The starting design was an antibody Fv that sat across the strands and neighbouring loops of its target, a bacterial DUF2914 domain-containing protein.

Target: MSCTRVGLADTEKNTLKLVHAVMCEEIENYLPVYPAVVFSIAQEKIICFTTFDPVPETMDIFHKWYKRDHLVSLAKLTLKPPKWSSFSSMQLRNLDKGPWRVDIENADGLILKTLRFSISD

Starting design: VH: QVQLVQSGAEVKKPGASVKVSCKGSGYTFTDYYMHWVRQAPGQRLEWIGEIEAEDGVTKYNQKFKGRVTLTVDISASTAYMELSSLRSEDTAVYYCAREADFRSLGIWGQGTLVTVSS VL: DVVMTQSPLSLPVTPGEPASISCRSSQSLADSNGSSFLNWYLQKPGQSPQLLIYGVSTRASGVPDRFSGSGSGTDFTLKISRVEAEDVGVYYCMQGFDYPPTFGQGTKVEIK

Structure prediction before any mutation:
């Protein structure tokens, strides 16, 4: 049975908090499926999934996708109170093997978390 | 500081092959994709292909179907483009260009004029 | 192939005046994240192309802030707020979204 932790939840509201961040292969029912840190190039799409809880007000965060330290895509994701999950994805080119990362940033450009992964045969 | 320096102009007869070199300096050669683009007189730019400098993996424009080969020599920090079975419509300036953010072409070589004439 | 269509093809300008160049793609250039792979180049007379704008609106290093890019989906615009003599040349848009990457026809900007 899931009980509300009233004291803990009450003291932590009003501050944006990243509570889950993962690279994965699919999304099912708004949940990440097949999380990994190494993906096959044959996996034509990969996904960055994040959950924020709490979200104090409607606000933006960003997923910045880097291939070999080169910015190749930027997703602006609007979060809404009180809790919000969102994702971004990347279609892989045949030459996209090697090291990657996604930087998860707030609207001020502060990096909240970096997810490093690689693409291989 | 970052430079791409290409080999000199070439004059070729139809049916011949040409191999253009592109030497990179001022950066880590193996960290970047190298692209090749050409521009025929009075025409728009046309993408030929790309090569990953580290692994030699390539992607080609199907228009050139089997006539183009891209290679790299990592020890010389040099990329090569070879175009075979040349035709008069292959007369163009050929550029190498290094990929940057958003698949843009951030640094370009000076260009190599290839003239195909009888 | 994705067709890139620029207008106008010729743009005579007086120094100090604004200039605007349109680029339209035959399909959306946005990836699943909403990032568009639309880039702008300037080829000055006798020179190689040089990158001006990437990712629709981001200026490349060293590019003056009088250059700006905008647009989404299939419609994109490059603006020069006050044209200077050094801005003459042919401007190209390029899509990097789908293979093969393709360029517009070019827009020749010249001083009248």
């Amino acid at each position: 049975m899931s009980c509300t932790r009233v004291g803990l939840a009450d003291t932590e509201k009003n501050t944006l908090k990243l509570v889950h961040a993962v690279m994965c292969e699919e999304i099912e029912n708004y949940l990440p499926v097949y999380p990994a840190v190494v993906f096959s190039i044959a996996q034509e799409k990969i996904i960055c999934f994040t959950t924020f809880d709490p979200v104090p007000e409607t606000m933006d965060i960003f997923h910045k996708w880097y291939k070999r330290d080169h910015l190749v895509s930027l997703a602006k994701l609007t979060l809404k109170p009180p809790k919000w999950s969102s994702f971004s994805s990347m279609q892989l080119r045949n030459l996209d093997k090697g090291p990657w990362r996604v930087d998860i940033e707030n609207a001020d450009g502060l990096i909240l978390k970096t997810l490093r992964f690689s693409i291989s045969d | 500081q970052v430079q791409l320096v290409q080999s000199g102009a070439e004059v070729k007869k139809p049916g011949a092959s040409v191999k253009v070199s592109c030497k990179g300096s001022g950066y880590t050669f193996t960290d970047y994709y190298m692209h090749w683009v050409r521009q025929a007189p009075g025409q728009r730019l046309e993408w030929i292909g790309e090569i990953e400098a580290e692994d030699g993996v390539t992607k080609y424009n199907q228009k050139f179907k089997g006539r183009v080969t891209l290679t790299v020599d990592i020890s010389a920090s040099t990329a090569y483009m070879e175009l075979s079975s040349l035709r008069s419509e292959d007369t163009a300036v050929y550029y190498c260009a290094r990929e940057a953010d958003f698949r843009s072409l951030g640094i370009w070589g000076q260009g190599t004029l290839v003239t195909v004439s009888s | 192939d994705v067709v890139m269509t620029q207008s106008p093809l010729s743009l005579p300008v007086t120094p100090g005046e604004p200039a605007s160049i349109s680029c339209r793609s035959s399909q959306s250039l946005a990836d699943s994240n909403g990032s568009s792979f639309l880039n702008w180049y300037l080829q000055k007379p006798g020179q190689s192309p040089q990158l001006l704008i990437y990712g629709v609106s981001t200026r490349a290093s060293g590019v003056p802030d009088r250059f700006s890019g905008s647009g989404s989906g299939t419609d994109f615009t490059l603006k020069i707020s006050r044209v200077e003599a050094e801005d003459v040349g042919v401007y190209y848009c390029m899509q990097g979204f789908d293979y093969p990457p393709t360029f517009g026809q070019g827009t020749k900007v010249e001083i009248k």

Antibody residues are marked HC (heavy chain) or LC (light chain) and numbered sequentially along each chain; unmarked residues are the target's. All structures were predicted, and each effect rests on a computed assessment of the interface, not a measurement.

HC Asp101 and HC Phe102 in CDR-H3 hydrogen-bonded to the backbone of the target strand at Leu71. Further along, CDR-L1 formed a polar network around Ser73, Leu74 and Ser89. Among the target's loops, Arg68 paired with HC Glu54, Arg93 paired with HC Glu50 and HC Glu99, and Leu95 lay against HC Tyr33 and HC Val57.

The first mutant, HC Glu52→Asp + HC Phe102→Leu + HC Arg103→Tyr + LC Ser35→Phe, weakened the modelled interaction. It could not be placed reliably on the target, so its contacts were unknown. Phenylalanine lacks the hydroxyl of LC Ser35, a residue that had bonded to Ser73 and the Leu74 backbone, but no single replacement could be blamed.

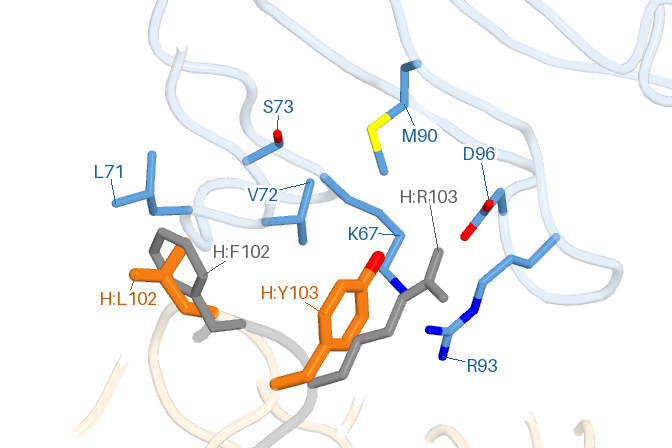
HC Phe102→Leu and HC Arg103→Tyr near target Leu71, Val72 and Arg93, with old side chains in gray, new ones in orange and target residues in blue. Here and below, any dashes link polar atoms that lie close in one sampled model; the text goes by what most predictions agree on, which may be fewer bonds.

HC Val57→Glu, also made on the starting design, strengthened the modelled interaction. In CDR-H2, the valine had rested against Leu95, whereas the longer, negatively charged glutamate reached Lys97 and formed a salt bridge. That pairing was the likely source of the gain, although nearby charges also rearranged: HC Arg103 paired with Asp96, and HC Glu99 let go of Arg93. This mutant became the current lead.

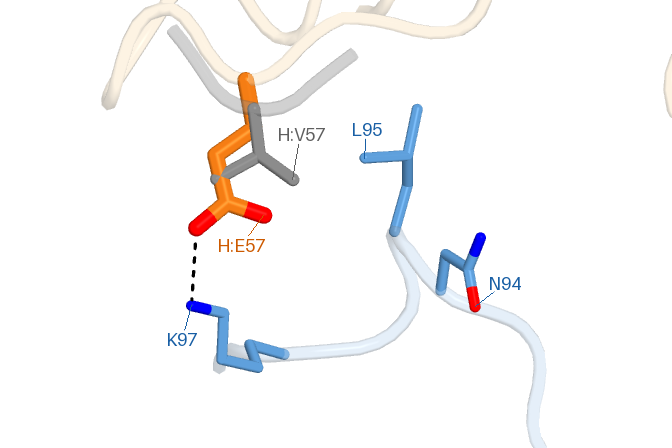
HC Val57→Glu beside target Asn94, Leu95 and Lys97.

HC Glu52→Asp + HC Phe102→Leu was predicted to be helpful and was carried forward. HC Glu52 had paired with Arg68 alone, while the shorter aspartate engaged both Lys67 and Arg68. HC Leu102 kept the main-chain hydrogen bond to Leu71, which needs no aromatic ring, and touched Val72 as well as Leu71. Both replacements had been in the first mutant, suggesting that its trouble involved HC Tyr103, LC Phe35 or both.

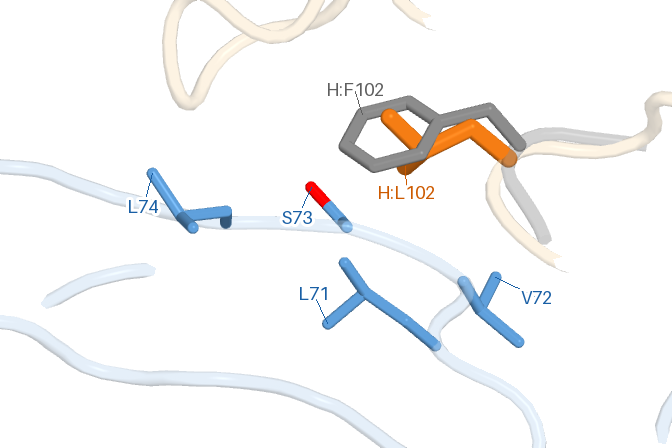
HC Phe102→Leu along the target strand from Leu71 to Leu74.

With HC Glu57→Ala + LC Ala30→Ser + LC Asp31→Ser + LC Gly96→Ser, the modelled interaction became far weaker. None of the new residues held a stable contact, so the salt bridge to Lys97 and the hydrogen bond from LC Asp31 to Ser73 both disappeared. The antibody shifted, and HC Asp52 parted from Arg68. Losing a polar anchor on each chain may have allowed the movement.

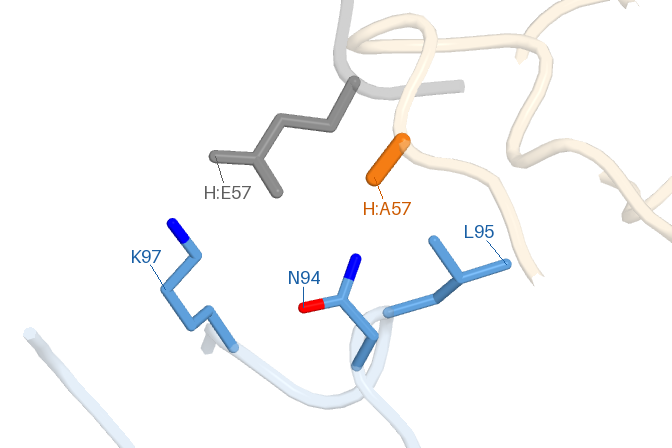
HC Glu57→Ala with target Asn94, Leu95 and Lys97.

HC Glu50→Ile + HC Glu54→Trp + HC Glu57→Gln + LC Asp31→His was predicted to be very harmful, and no dependable arrangement of the complex emerged. The mutant removed four acidic side chains, including partners of Arg68, Lys97 and Ser73. Stripping so much negative charge from a surface facing lysines and arginines was a plausible cause.

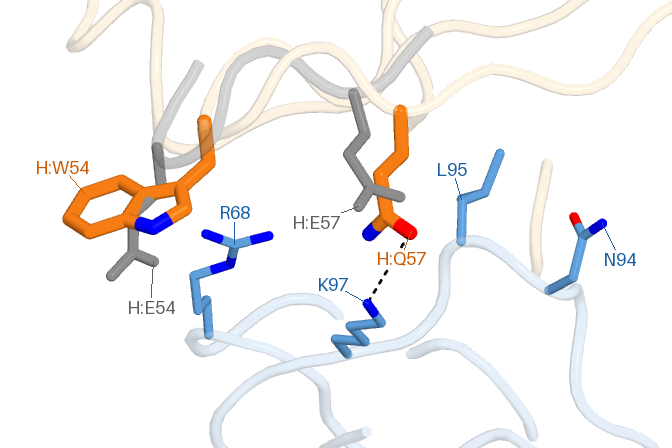
HC Glu57→Gln and HC Glu54→Trp near target Arg68, Leu95 and Lys97.

LC Leu29→Phe + LC Thr58→Asn gave a weaker modelled interaction than the current lead. These positions, in CDR-L1 and CDR-L2 respectively, made no lasting contact with the target before or after replacement, so the contacts did not explain the loss.

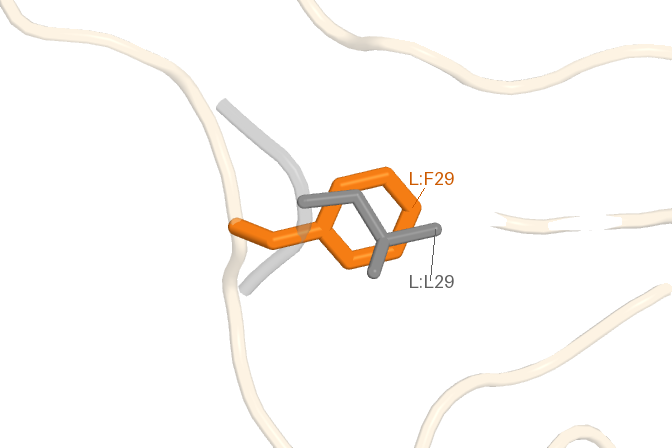
LC Leu29→Phe, with no target residue close enough to be drawn.

HC Glu57→Ala + LC Asp31→Ser + LC Ser35→Tyr + LC Phe37→Tyr weakened the modelled interaction greatly. LC Tyr37 used its added hydroxyl to reach the Val72 backbone, and LC Tyr35 leaned on Leu74 where serine had made a hydrogen bond. Meanwhile, the two acids' links to Lys97 and Ser73 were gone, as was the bond from LC Ser32 to the Ser89 backbone. The new contacts apparently could not offset those losses.

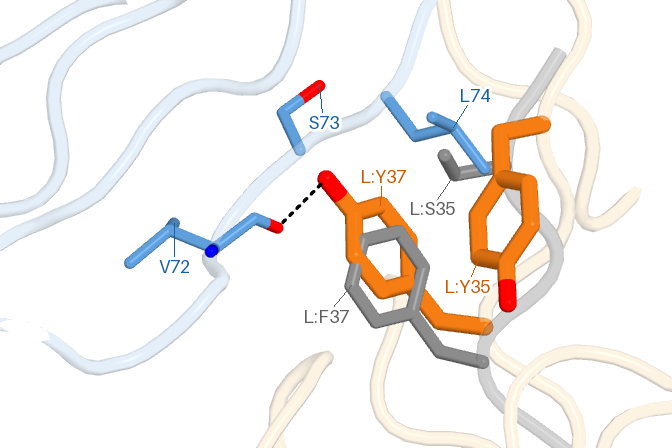
LC Ser35→Tyr and LC Phe37→Tyr beside target Val72, Ser73 and Leu74.

For HC Glu57→Ala + HC Gly106→Asp + LC Asp31→Ser + LC Ser35→Tyr, the predicted harm was large. The antibody's placement was too uncertain to assign contacts. HC Gly106 in CDR-H3 had not engaged the target, and removal of the same two acids offered the simplest reading, though an effect on loop shape remained possible.

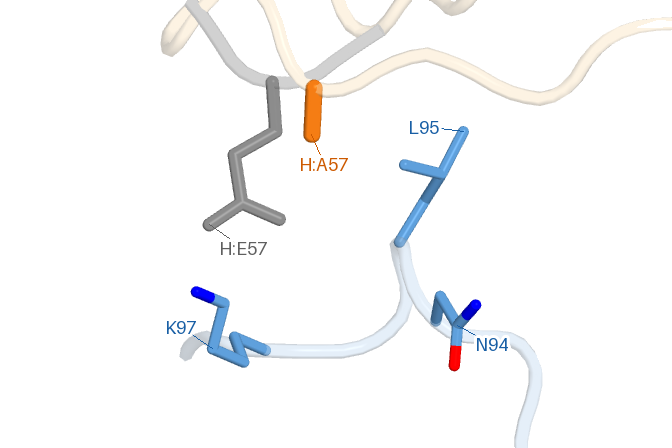
HC Glu57→Ala and the target loop residues Asn94, Leu95 and Lys97.

LC Asn33→Ile, on its own, made the modelled interaction much weaker. This CDR-L1 asparagine had hydrogen-bonded to Ser73 and the Ser89 backbone while resting on Ala75, tying together two target strands. Isoleucine touched a broader patch of Trp65, Ser73, Leu74, Ala75 and Met90 but made neither bond, and the distant HC Glu57 bridge to Lys97 also lapsed. The site appeared to favor a well-placed amide over additional hydrophobic contact, perhaps because covering polar groups without bonding to them is costly.

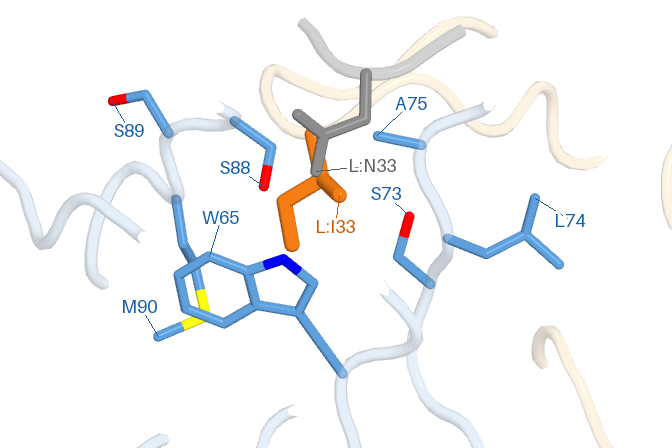
LC Asn33→Ile among target Trp65, Ser73, Ala75, Ser89 and Met90.

HC Glu54→Tyr + LC Ser35→Val produced a stronger modelled interaction and became the current lead. The tyrosine gave up a salt bridge but stayed against Arg68, whose flat, charged group suits an aromatic neighbour and still had HC Asp52 as a partner. The valine exchanged a hydrogen bond to the Leu74 backbone for packing against that residue. Elsewhere, LC Tyr99 gained a hydrogen bond to Arg93. Neither replacement was tested alone, so the credit could not be divided.

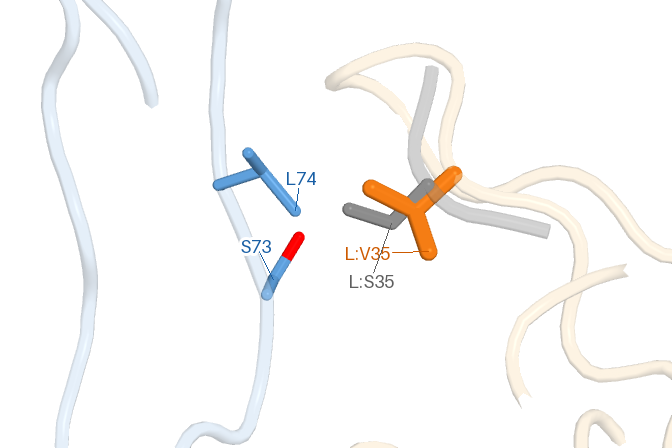
LC Ser35→Val next to target Ser73 and Leu74.

HC Tyr54→Glu + HC Glu57→Ala + LC Asp31→Ser + LC Val35→Ser was predicted to be strongly harmful. It undid the preceding pair and again removed the partners of Lys97 and Ser73. The antibody moved, and the restored residues did not resume their earlier roles: HC Glu54 lay against Leu95 instead of Arg68, and LC Ser35 found no consistent partner. Their contacts seemed to depend on the rest of the interface holding them in position.

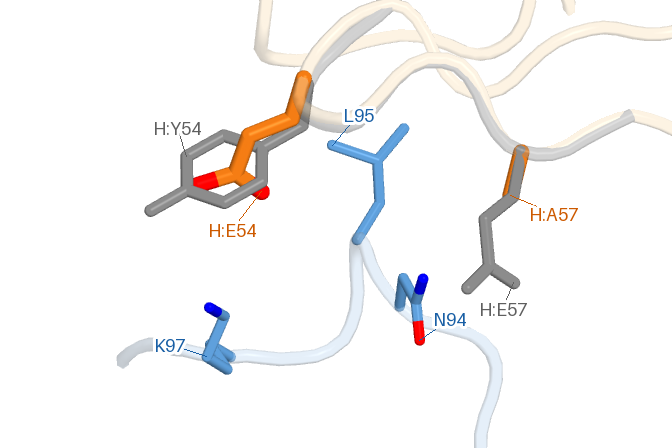
HC Glu57→Ala and HC Tyr54→Glu near target Asn94, Leu95 and Lys97, with the old binder laid onto the new pose.

After HC Asp101→Gln + LC Tyr99→Leu, the modelled interaction was far weaker. Glutamine preserved both the packing and the backbone hydrogen bond at Leu71. In CDR-L3, however, leucine lost all stable contact with Arg93, which the tyrosine had both lain against and hydrogen-bonded to. That made LC Tyr99 the likelier loss, although removing the charge of HC Asp101 may also have mattered.

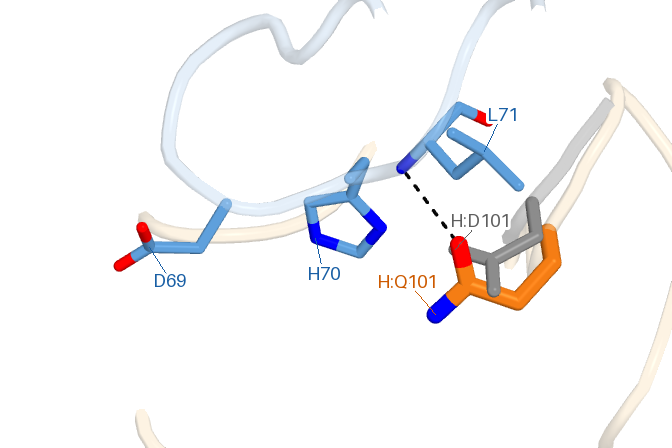
HC Asp101→Gln beside target Asp69, His70 and Leu71.

HC Asp31→Gly + HC Lys59→Val + LC Val35→Ser + LC Phe37→Tyr was predicted to be helpful, and all four replacements entered the current lead. LC Tyr37 bonded to the backbone of Val72, which phenylalanine had only grazed, while LC Ser35 bonded to Ser73 and the Leu74 backbone. HC Val59 touched Asn94 as well as Leu95 and removed a positive charge near a basic loop. HC Gly31 kept the main-chain bond to His70. Together these changes apparently outweighed the loss of bonds from HC Tyr33 and HC Asp52 to Lys67.

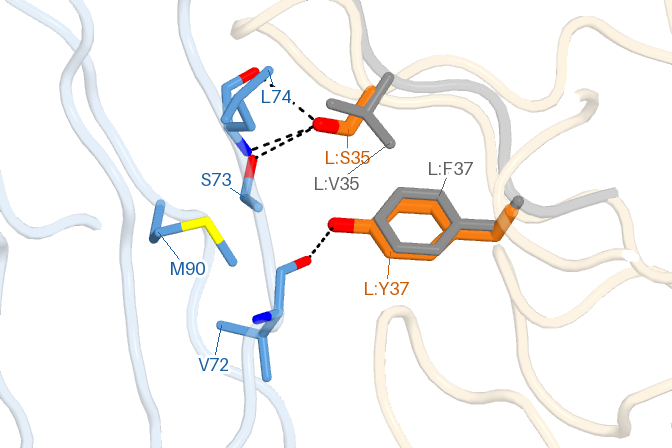
LC Val35→Ser and LC Phe37→Tyr along target Val72, Ser73 and Leu74.

HC Asp101→Met + HC Arg103→Gly sharply weakened the modelled interaction. Methionine still touched Leu71 but lost the hydrogen bond to its backbone, and HC Leu102 no longer packed against that residue. Glycine relieved the closeness of two positive charges at Arg93, yet also gave up the arginine's packing there and may have loosened CDR-H3.

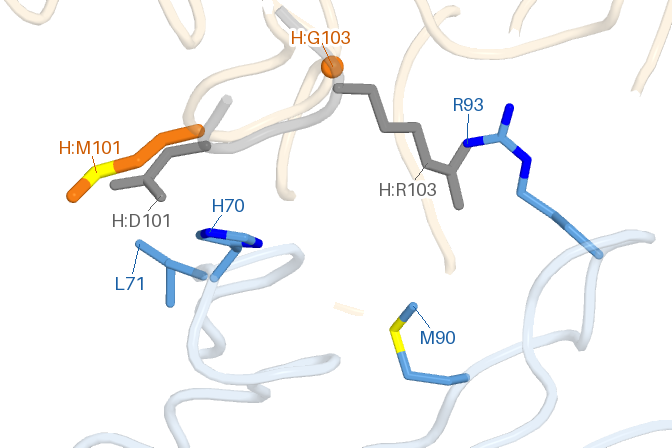
HC Asp101→Met and HC Arg103→Gly near target His70, Leu71 and Arg93.

HC Glu57→Ala + HC Asp101→Asn + HC Arg103→Trp + LC Tyr37→Phe was predicted to do substantial harm. Asparagine maintained the Leu71 contacts, but tryptophan only brushed Lys67 and Arg93. The Lys97 salt bridge, the bond to the Val72 backbone and the HC Gly31 bond to His70 all vanished. A new pairing of HC Glu99 with Lys67 evidently did not compensate, even with LC Asp31 left intact.

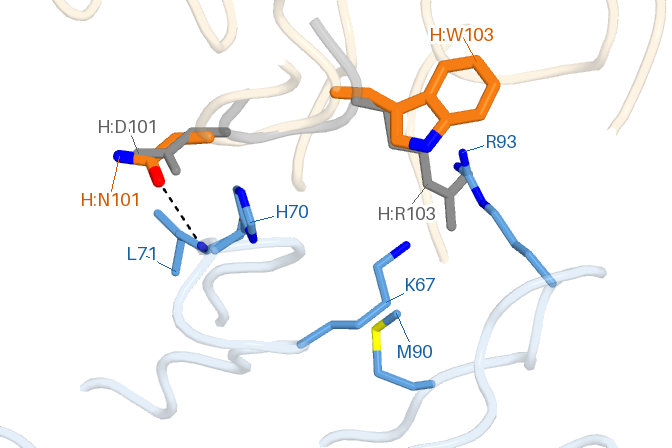
HC Arg103→Trp and HC Asp101→Asn with target Lys67, Leu71 and Arg93.

HC Val59→Ile left the modelled interaction essentially unchanged and was not kept. Both branched side chains lay against Asn94 and Leu95, so this CDR-H2 position seemed to have room for the extra carbon without profiting from it.

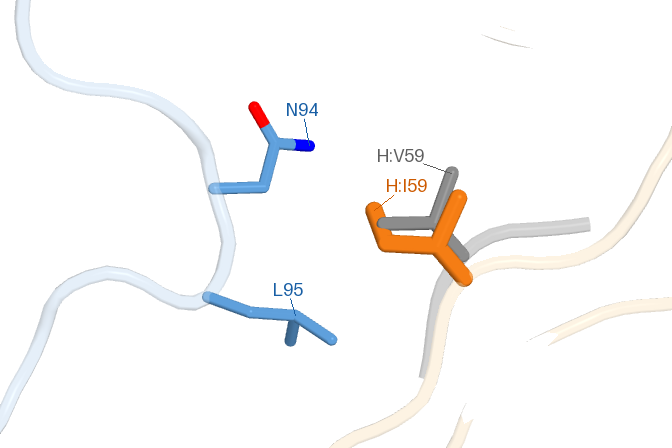
HC Val59→Ile beside target Asn94 and Leu95.

HC Thr30→Phe was predicted to be harmless but brought no gain, and the current lead stood. Like the threonine, the phenylalanine in CDR-H1 made only glancing contact with Arg68. The neighbouring HC Gly31 lost its bond to His70 at no evident cost, suggesting that this bond contributed little.

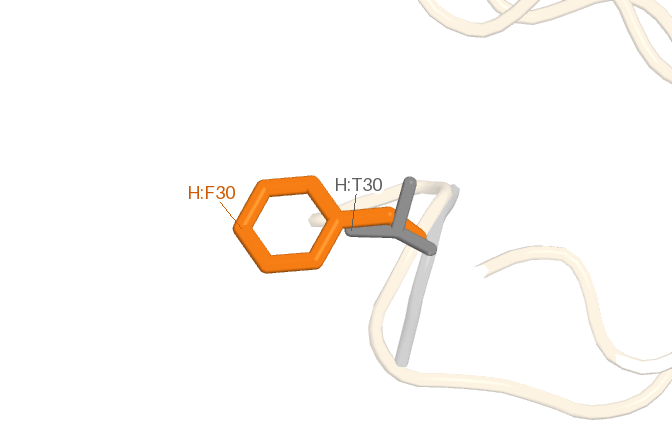
HC Thr30→Phe, with no target residue near enough to appear.

The best design overall carried HC Asp31→Gly + HC Glu52→Asp + HC Glu54→Tyr + HC Val57→Glu + HC Lys59→Val + HC Phe102→Leu + LC Phe37→Tyr. Its modelled interaction was far stronger than that of the starting design, and its interface was predicted with confidence.

Best design: VH: QVQLVQSGAEVKKPGASVKVSCKGSGYTFTGYYMHWVRQAPGQRLEWIGEIDAYDGETVYNQKFKGRVTLTVDISASTAYMELSSLRSEDTAVYYCAREADLRSLGIWGQGTLVTVSS VL: DVVMTQSPLSLPVTPGEPASISCRSSQSLADSNGSSYLNWYLQKPGQSPQLLIYGVSTRASGVPDRFSGSGSGTDFTLKISRVEAEDVGVYYCMQGFDYPPTFGQGTKVEIK

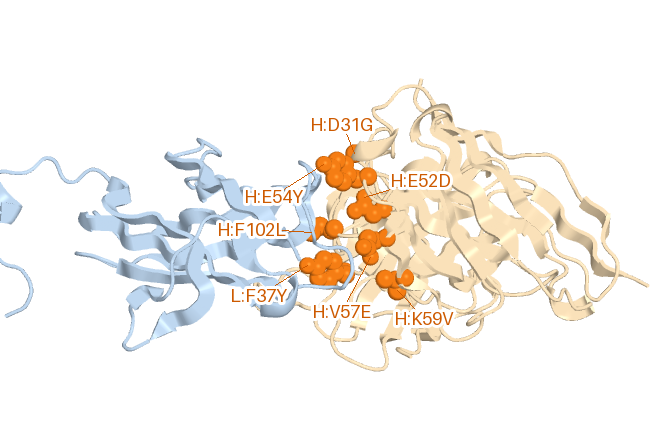
The whole final complex, with the target in pale blue, the binder in pale orange and side chains that differ from the start as orange spheres.

Along the target strand from Leu71 to Ala75, the predictions favored precise hydrogen bonding. HC Asp101 and the main chain of HC Leu102 held Leu71, the hydroxyl of LC Tyr37 met Val72, and small polar residues at LC 31, 32 and 33 served Ser73 and Ser89. The amide of LC Asn33 had the most direct support. Serine and valine at LC 35 each appeared in a lead, whereas aromatic residues there appeared only in mutants predicted to be weaker.

At the basic loops, the predictions favored acids combined with packing: HC Glu57 for Lys97, the only gain isolated by a single replacement, HC Asp52 and HC Tyr54 for Arg68, and LC Tyr99 for Arg93. Leu95 was well served by HC Tyr33 and by valine or isoleucine at HC 59. The predictions argued against a hydrophobic replacement for LC Asn33 and against removing HC Glu57 and LC Asp31 together. They also gave no support to replacing HC Arg103 merely because it lay near another arginine, although that position was only ever changed alongside others.